Fitting a nanobody to a Rhodococcus protein

The surface this nanobody covered was a helix and the beta strands beside it, on an unannotated protein from Rhodococcus kroppenstedtii. It mixed nonpolar side chains with charged ones. Mutations were tried in turn on the best design so far, called the baseline. All structures and binding outcomes here were computer predictions, not measurements.

The target sequence: MVEQSASGTFDLGVTERDGVVIVSVFGEVDLVTSHRLAATAIPAAVDAEAGLIIDATEVTFLSSSGLSVLLQAIGAVPAGARSAIVSTHPSVRRVITVSGLDTTIVTTPDVESALRAVRNPR

The starting nanobody: QVQLQESGGGLVQAGGSLRLSCAASGSNLDINTWDWDRQAPGKQRELVATIDADLNPAYADSVKGRFTISRDNAKNTVYLQMNSLKPEDTAVYYCNAFIKIAKFRYERYWGQGTQVTVSS

Predicted complex (target, then binder):
Amino acid sequence: MVEQSASGTFDLGVTERDGVVIVSVFGEVDLVTSHRLAATAIPAAVDAEAGLIIDATEVTFLSSSGLSVLLQAIGAVPAGARSAIVSTHPSVRRVITVSGLDTTIVTTPDVESALRAVRNPR
Amino acid sequence: QVQLQESGGGLVQAGGSLRLSCAASGSNLDINTWDWDRQAPGKQRELVATIDADLNPAYADSVKGRFTISRDNAKNTVYLQMNSLKPEDTAVYYCNAFIKIAKFRYERYWGQGTQVTVSS
């Protein structure tokens, strides 16, 4: 008998590097999973005094509800702290571009670039 | 050390009801979200319902209007009220909790699962 303990296609992680909060998102962000994302990402963002990274590298679909949640999390980051989004999947990058989010928040192809952007504002 | 224990599964006729419970062992747990997932034979596990710390629930379309998730924070317990059950609801149901264990560290804990079988 095999125990099933991992979630299916959607998952979340929260960790930090050098004080910067990293929220990792996996799979498809739809109406139901965006609720789970909001419940985690928004409170984590409130505490992100050194910055927030949303690592969407493994996100394969981002709904309008999911985008709304990301905007809420970014808006919750303390004044003076910066945010970045990591994305590589073309459909996710398209949503970010069409929404205009890439004009207000740094988007990067990897976490290391996101860390530099958050920690070294210019 | 945090352990989740489901109860309330069983065999029920179509149209019937069941109430699942899941309790987390431990004190002073900062439980971010409770979820109920299910896995039917030969299918991938799917999210059924979730509830956050502010008691705001969300449901998969397949169960909306029939299932109700609730939580009792004082007891570290989540519930799933399942009404108007259909044979398609037959699955192993898993509770899971996403728990803040440090300022910037969350971990997800899973129960062992409880079988729900809906006969026609």

Residues are numbered sequentially along each chain, not by an antibody scheme. The binder's first two loops, CDR1 and CDR2, lay against the target's helix around His35 and Arg36, while the third, CDR3, spanned helix and strand.

Trial 1 changed phenylalanine 104 to histidine in CDR3. The phenylalanine had rested against the target's Glu16, Val21 and Asp47. On this prediction, the mutation made binding much stronger, and it entered the baseline. His104 kept those contacts and added hydrogen bonds to Glu16 and the Asp47 backbone, while the binder's Lys103 gained contact with Asp47 and a salt bridge to the target's Glu49. A ring able to donate hydrogen bonds probably suited this acidic patch better than a purely nonpolar one.

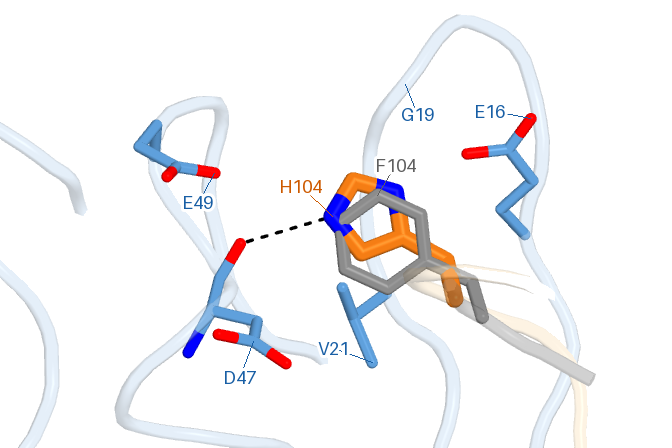
Phenylalanine 104 to histidine, with the old side chain gray, the new one orange, and target residues including Glu16, Val21 and Asp47 blue. Dashes in these pictures mark polar contacts in a single prediction; a bond that most other predictions lack is treated as absent in the text.

Trial 2 changed tyrosine 106 to proline in CDR3. The tyrosine had touched the target's Val14 and Thr40, and its backbone had hydrogen bonded to that of Val14. The variant was predicted to bind far worse. It could not be placed reliably on the target, plausibly because proline lacks a backbone amide hydrogen and pairs poorly with a strand.

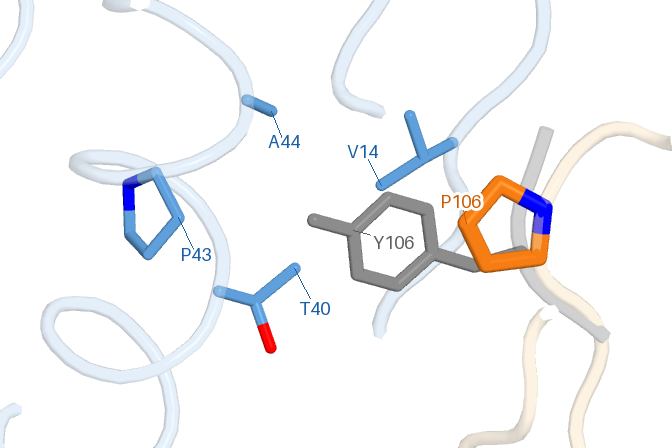
Tyrosine 106 to proline, overlaid on the baseline pose near the target's Val14 and Thr40.

Trial 3 changed the same tyrosine 106 to leucine, replacing the ring that lay against Val14 and Thr40. The predicted affinity trailed the baseline's by a wide margin. Leu106 kept the backbone bond and packing with Val14 but lost Thr40, and the binder's His104 lost its hydrogen bonds. The tyrosine may have both bridged strand and helix and positioned the rest of its loop.

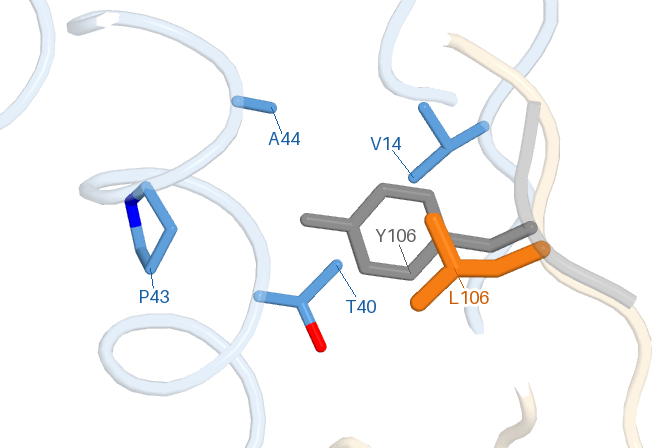
Tyrosine 106 to leucine, with the target's Val14, Thr40, Pro43 and Ala44.

Trial 4 changed proline 57 to threonine in CDR2 and lysine 103 to tyrosine in CDR3. The proline had grazed the target's His35, while the lysine had touched Asp47 and paired with Glu49. Against the baseline, the pair lost heavily on predicted binding. No dependable pose emerged. Losing the salt bridge was a possible cause, but so was loosening CDR2 by removing a rigid proline.

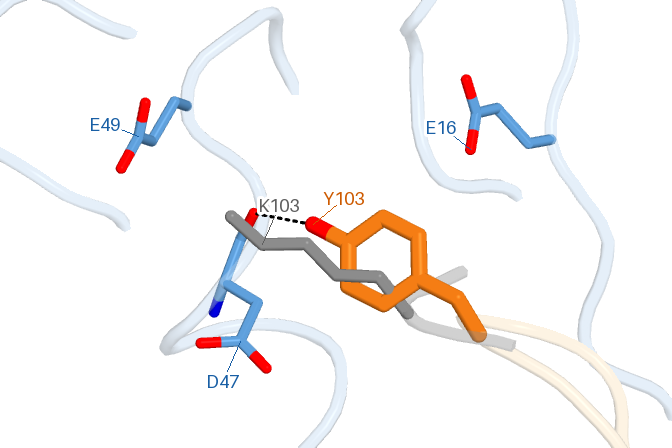
Lysine 103 to tyrosine, with the target's Glu16, Asp47 and Glu49.

Trial 5 changed lysine 103 to valine and tyrosine 106 to asparagine. The lysine had met the target's Asp47 and Glu49, and the tyrosine Val14 and Thr40. For this variant, modelled binding deteriorated sharply. Its placement was too uncertain to show contacts, and either the missing charge or the missing ring could have been responsible.

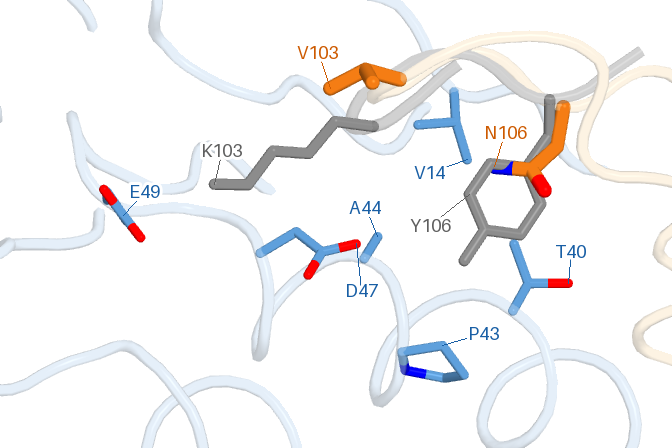
Lysine 103 to valine and tyrosine 106 to asparagine, near the target's Val14, Thr40, Asp47 and Glu49.

Trial 6 changed asparagine 56 to isoleucine in CDR2 and histidine 104 back to phenylalanine. The asparagine's backbone had hydrogen bonded to the target's His35, and the histidine to Glu16 and Asp47. On this prediction, the mutations made binding much weaker. Ile56 kept the backbone bond and leaned on His35, but Phe104 made no hydrogen bonds, and the binder's Lys103 lost its contacts. This mirrored trial 1, making position 104 the likelier cause.

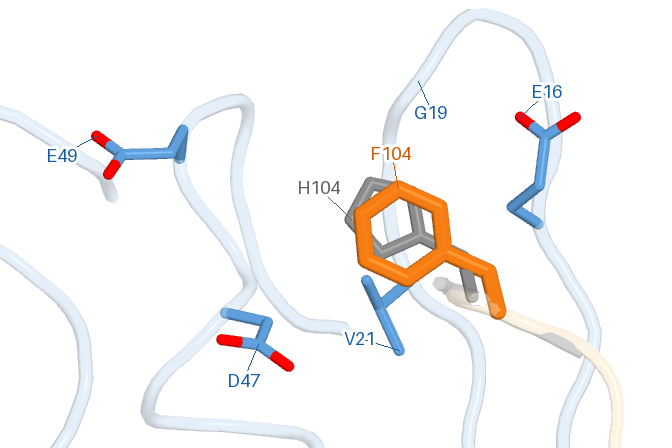
Histidine 104 to phenylalanine, near the target's Glu16, Val21 and Asp47.

Trial 7 changed tyrosine 106 to glycine and arginine 108 to glutamine, both in CDR3. The tyrosine had covered the target's Val14 and Thr40, and the arginine had formed a salt bridge with Asp11 while sitting near the similarly charged Arg36. The variant was expected to bind far worse. Gln108 touched Asp11 and hydrogen bonded to Arg36, but Gly106 kept only its backbone bond. The binder's Lys100 and Lys103 lost their salt bridges, and its Asn32 lost a hydrogen bond to Thr40. Removing the ring probably outweighed any relief from repulsion.

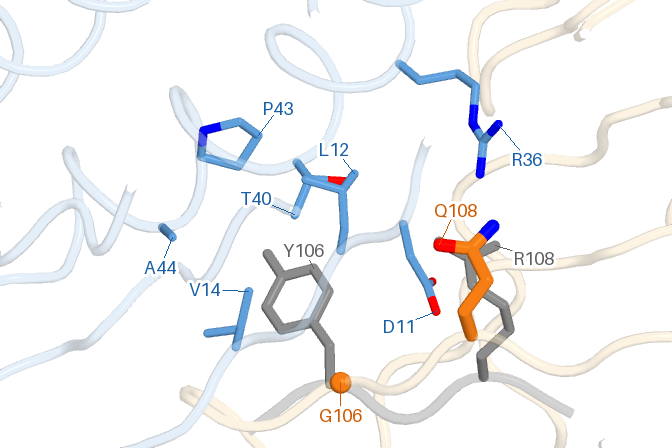
Tyrosine 106 to glycine and arginine 108 to glutamine, near the target's Asp11, Val14, Arg36 and Thr40.

Trial 8 changed threonine 50 to tryptophan in CDR2 and lysine 103 to phenylalanine. The threonine had touched the target's Arg36, and the lysine Asp47 and Glu49. Against the baseline, the pair lost badly on computed binding. Trp50 met His35 and Arg36, Phe103 touched Asp47 without a salt bridge to Glu49, and the binder shifted position. Added bulk, lost charge or both may have unseated it.

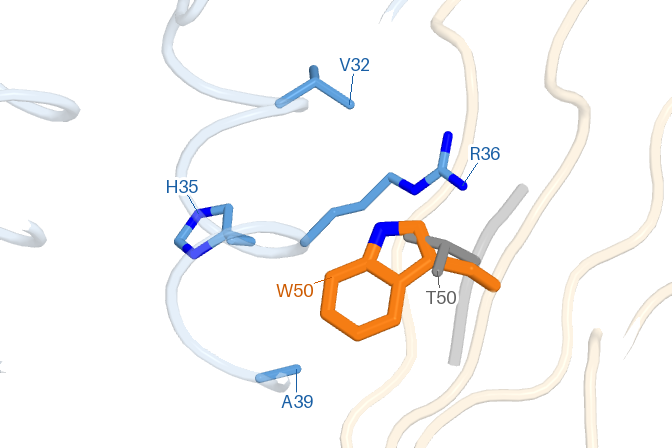
Threonine 50 to tryptophan, with the target's Val32, His35, Arg36 and Ala39.

Trial 9 changed aspartate 52 to asparagine in CDR2 and arginine 108 to glycine. The aspartate had only brushed the target's His35 and Ala39, while the arginine had paired with Asp11 close to Arg36. The predicted affinity exceeded the baseline's, and both mutations were carried forward. Asn52 remained peripheral and Gly108 made no lasting contact, but the binder's Thr33 now touched and hydrogen bonded to Arg36, and its Leu47 reached the target's Val32. Clearing a positive charge away from Arg36 may have been worth the lost salt bridge, though neither mutation was tried alone.

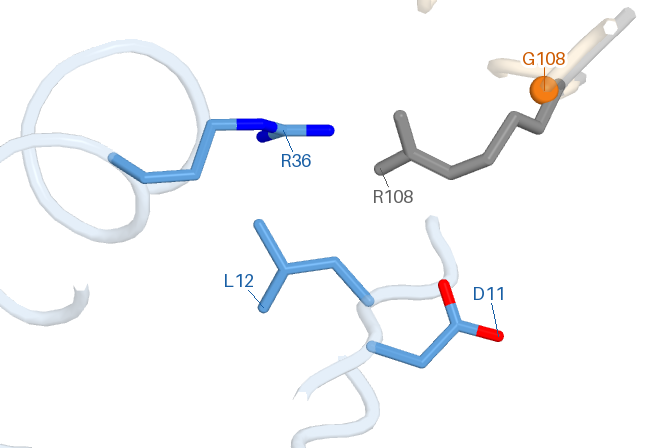
Arginine 108 to glycine, with the target's Asp11, Leu12 and Arg36.

Trial 10 changed threonine 33 to aspartate in CDR1 and histidine 104 to tyrosine. The threonine had hydrogen bonded to the target's Arg36, and the histidine to Glu16 and Asp47. For this variant, predicted binding fell steeply. No trustworthy pose was found. An aspartate near an arginine looked reasonable, but it may have clashed in charge with the binder's own Asp35, or tyrosine may have been too long for the histidine's place.

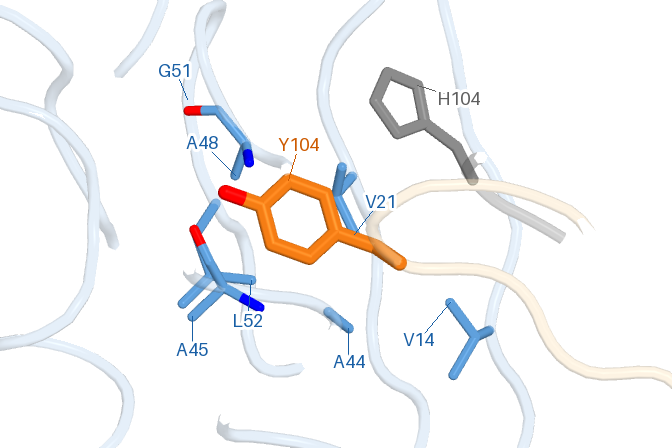
Histidine 104 to tyrosine, overlaid on the baseline pose near the target's Val14, Val21, Ala44 and Leu52.

Trial 11 changed tryptophan 34 to methionine in CDR1 and asparagine 56 to isoleucine. The tryptophan had made no consistent target contact, and the asparagine by now only skimmed the target's His35. On this prediction, the pair made binding stronger, and both joined the baseline. Neither new residue held a steady contact, so the interface did not explain the gain. The result did support the inference that isoleucine was not the main problem in trial 6.

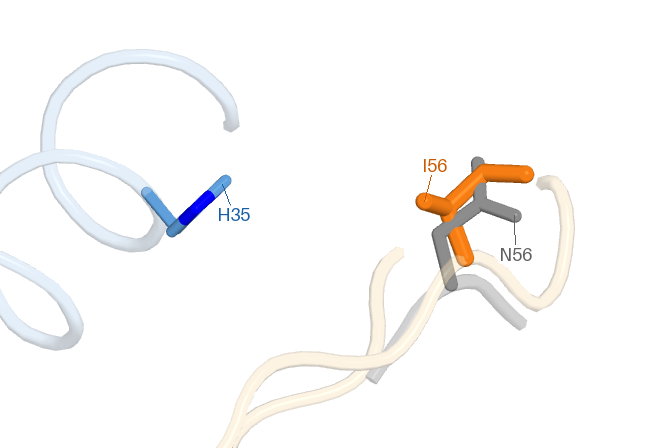
Asparagine 56 to isoleucine, with the target's His35.

Trial 12 changed alanine 58 to methionine in CDR2, where the alanine had sat against the target's His35. The variant was predicted to bind worse. Met58 touched the target's Val32 as well as His35, so more contact did not mean a better design. Confining a long, flexible side chain may have cost more than it returned.

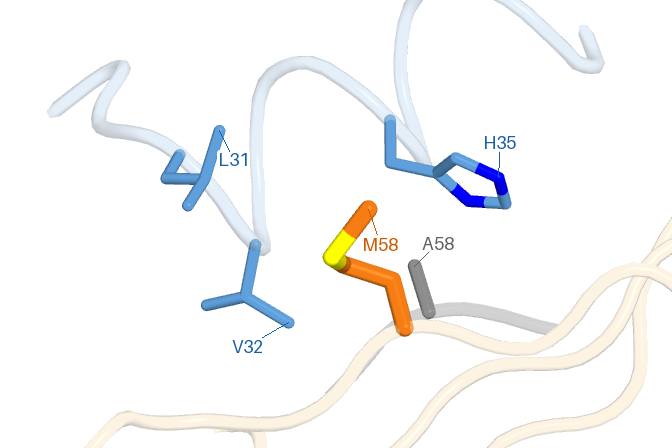
Alanine 58 to methionine, with the target's Leu31, Val32 and His35.

Trial 13 changed lysine 100 to leucine and arginine 105 to aspartate in CDR3. The lysine had formed a salt bridge with the target's Asp47, and the arginine had lightly touched Val14 and Thr15. The computed affinity fell far short of the baseline's. The pose was uncertain, but together the mutations made the loop more negative, probably a poor match for the acidic surface it faced.

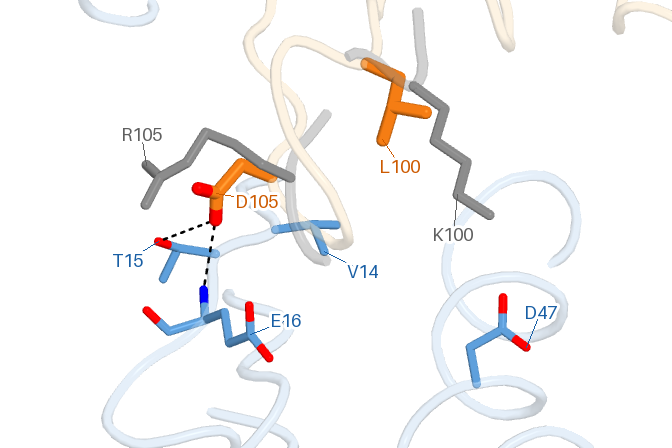
Lysine 100 to leucine and arginine 105 to aspartate, with the target's Val14, Thr15, Glu16 and Asp47.

Trial 14 changed aspartate 35 to tyrosine in CDR1. The aspartate had formed a salt bridge with the target's Arg36. Against the baseline, the mutation lost by a long way on predicted binding. The binder found no convincing position, which suggested that this site needed the negative charge, the small size or both.

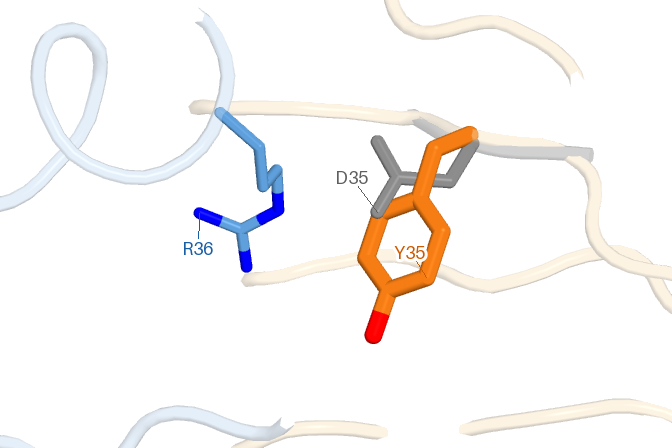
Aspartate 35 to tyrosine, overlaid on the baseline pose beside the target's Arg36.

Trial 15 changed asparagine 32 to tyrosine in CDR1 and tyrosine 59 to histidine in CDR2. The asparagine had hydrogen bonded to the target's Thr40 and Ala39 backbone, while Tyr59 had just grazed the target's Val32. For this variant, modelled binding deteriorated greatly. No reliable contacts could be read. Replacing the more engaged asparagine seemed the likelier cause, though the effects could not be separated.

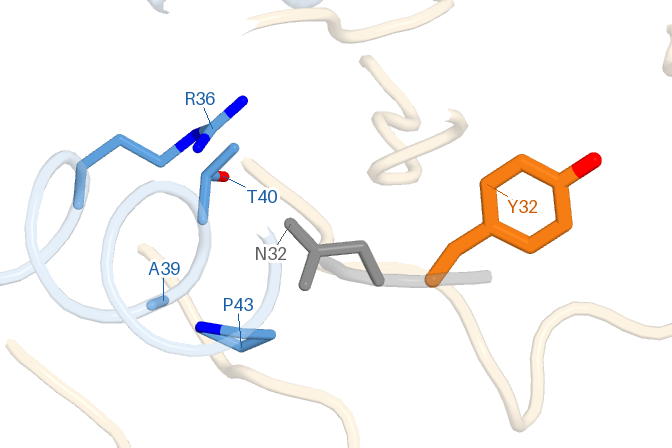
Asparagine 32 to tyrosine, overlaid on the baseline pose near the target's Ala39 and Thr40.

Trial 16 changed asparagine 32 to valine and, in CDR3, phenylalanine 98 to tyrosine. The asparagine had bonded to the target's Ala39 and Thr40, and the phenylalanine had nestled among Leu12, Val14, Arg36 and Thr40. On this prediction, binding became much weaker. The valine merely touched Ala39. Tyr98 hydrogen bonded to Asp11, Arg36 and the Leu12 backbone but left Val14 and Thr40, and the binder's Thr33 and Thr50 lost hold of Arg36. The new hydrogen bonds apparently did not repay what the two mutations disrupted.

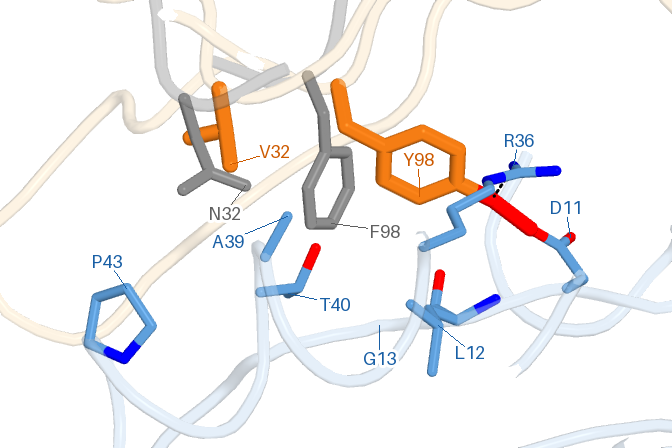
Asparagine 32 to valine and phenylalanine 98 to tyrosine, near the target's Asp11, Leu12, Arg36, Ala39 and Thr40.

Trial 17 changed asparagine 52 to glutamine and tyrosine 59 to arginine in CDR2. They had made only glancing contact with the target's Ala39 and Val32, respectively. The variant was predicted to bind far worse. Gln52 settled against Ala39 and Arg59 stayed marginal, so the contacts left the loss unexplained.

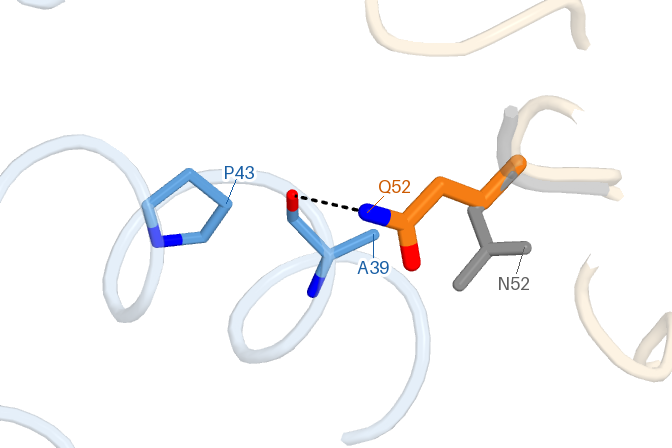
Asparagine 52 to glutamine, with the target's Ala39 and Pro43.

The best design was the one from trial 11, predicted to bind far better than the start and with a confidently modelled interface. It carried tryptophan 34 to methionine, aspartate 52 to asparagine, asparagine 56 to isoleucine, phenylalanine 104 to histidine and arginine 108 to glycine.

Its sequence: QVQLQESGGGLVQAGGSLRLSCAASGSNLDINTMDWDRQAPGKQRELVATINADLIPAYADSVKGRFTISRDNAKNTVYLQMNSLKPEDTAVYYCNAFIKIAKHRYEGYWGQGTQVTVSS

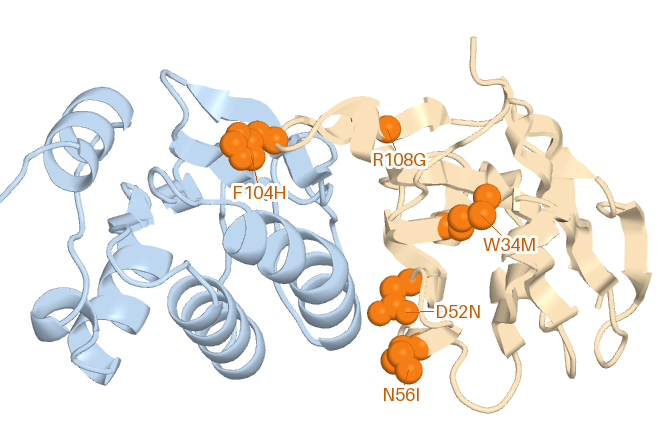
The final complex, with the target pale blue, the binder pale orange and the side chains that differ from the start as orange spheres.

The predictions favored a CDR3 that met the target's acidic Glu16, Asp47 and Glu49 with hydrogen bond donors and positive charge. Histidine at 104 was the clearest single gain, supported by lysines at 100 and 103. Between strand and helix, they favored the binder's aromatic Phe98 and Tyr106 lying across the target's Val14 and Thr40, with the backbone at 106 free to pair with the strand.

Along the helix, they favored compact binder residues: Asn32 bonding to the target's Ala39 and Thr40, Ala58 against its His35, and Thr33, Asp35 and Thr50 around its Arg36, probably without a competing positive charge at binder position 108. The single mutations argued against replacing Tyr106 or adding bulk at 35 or 58. The paired ones argued, less directly, against stripping the CDR3 lysines or trading a well-seated side chain for extra contacts.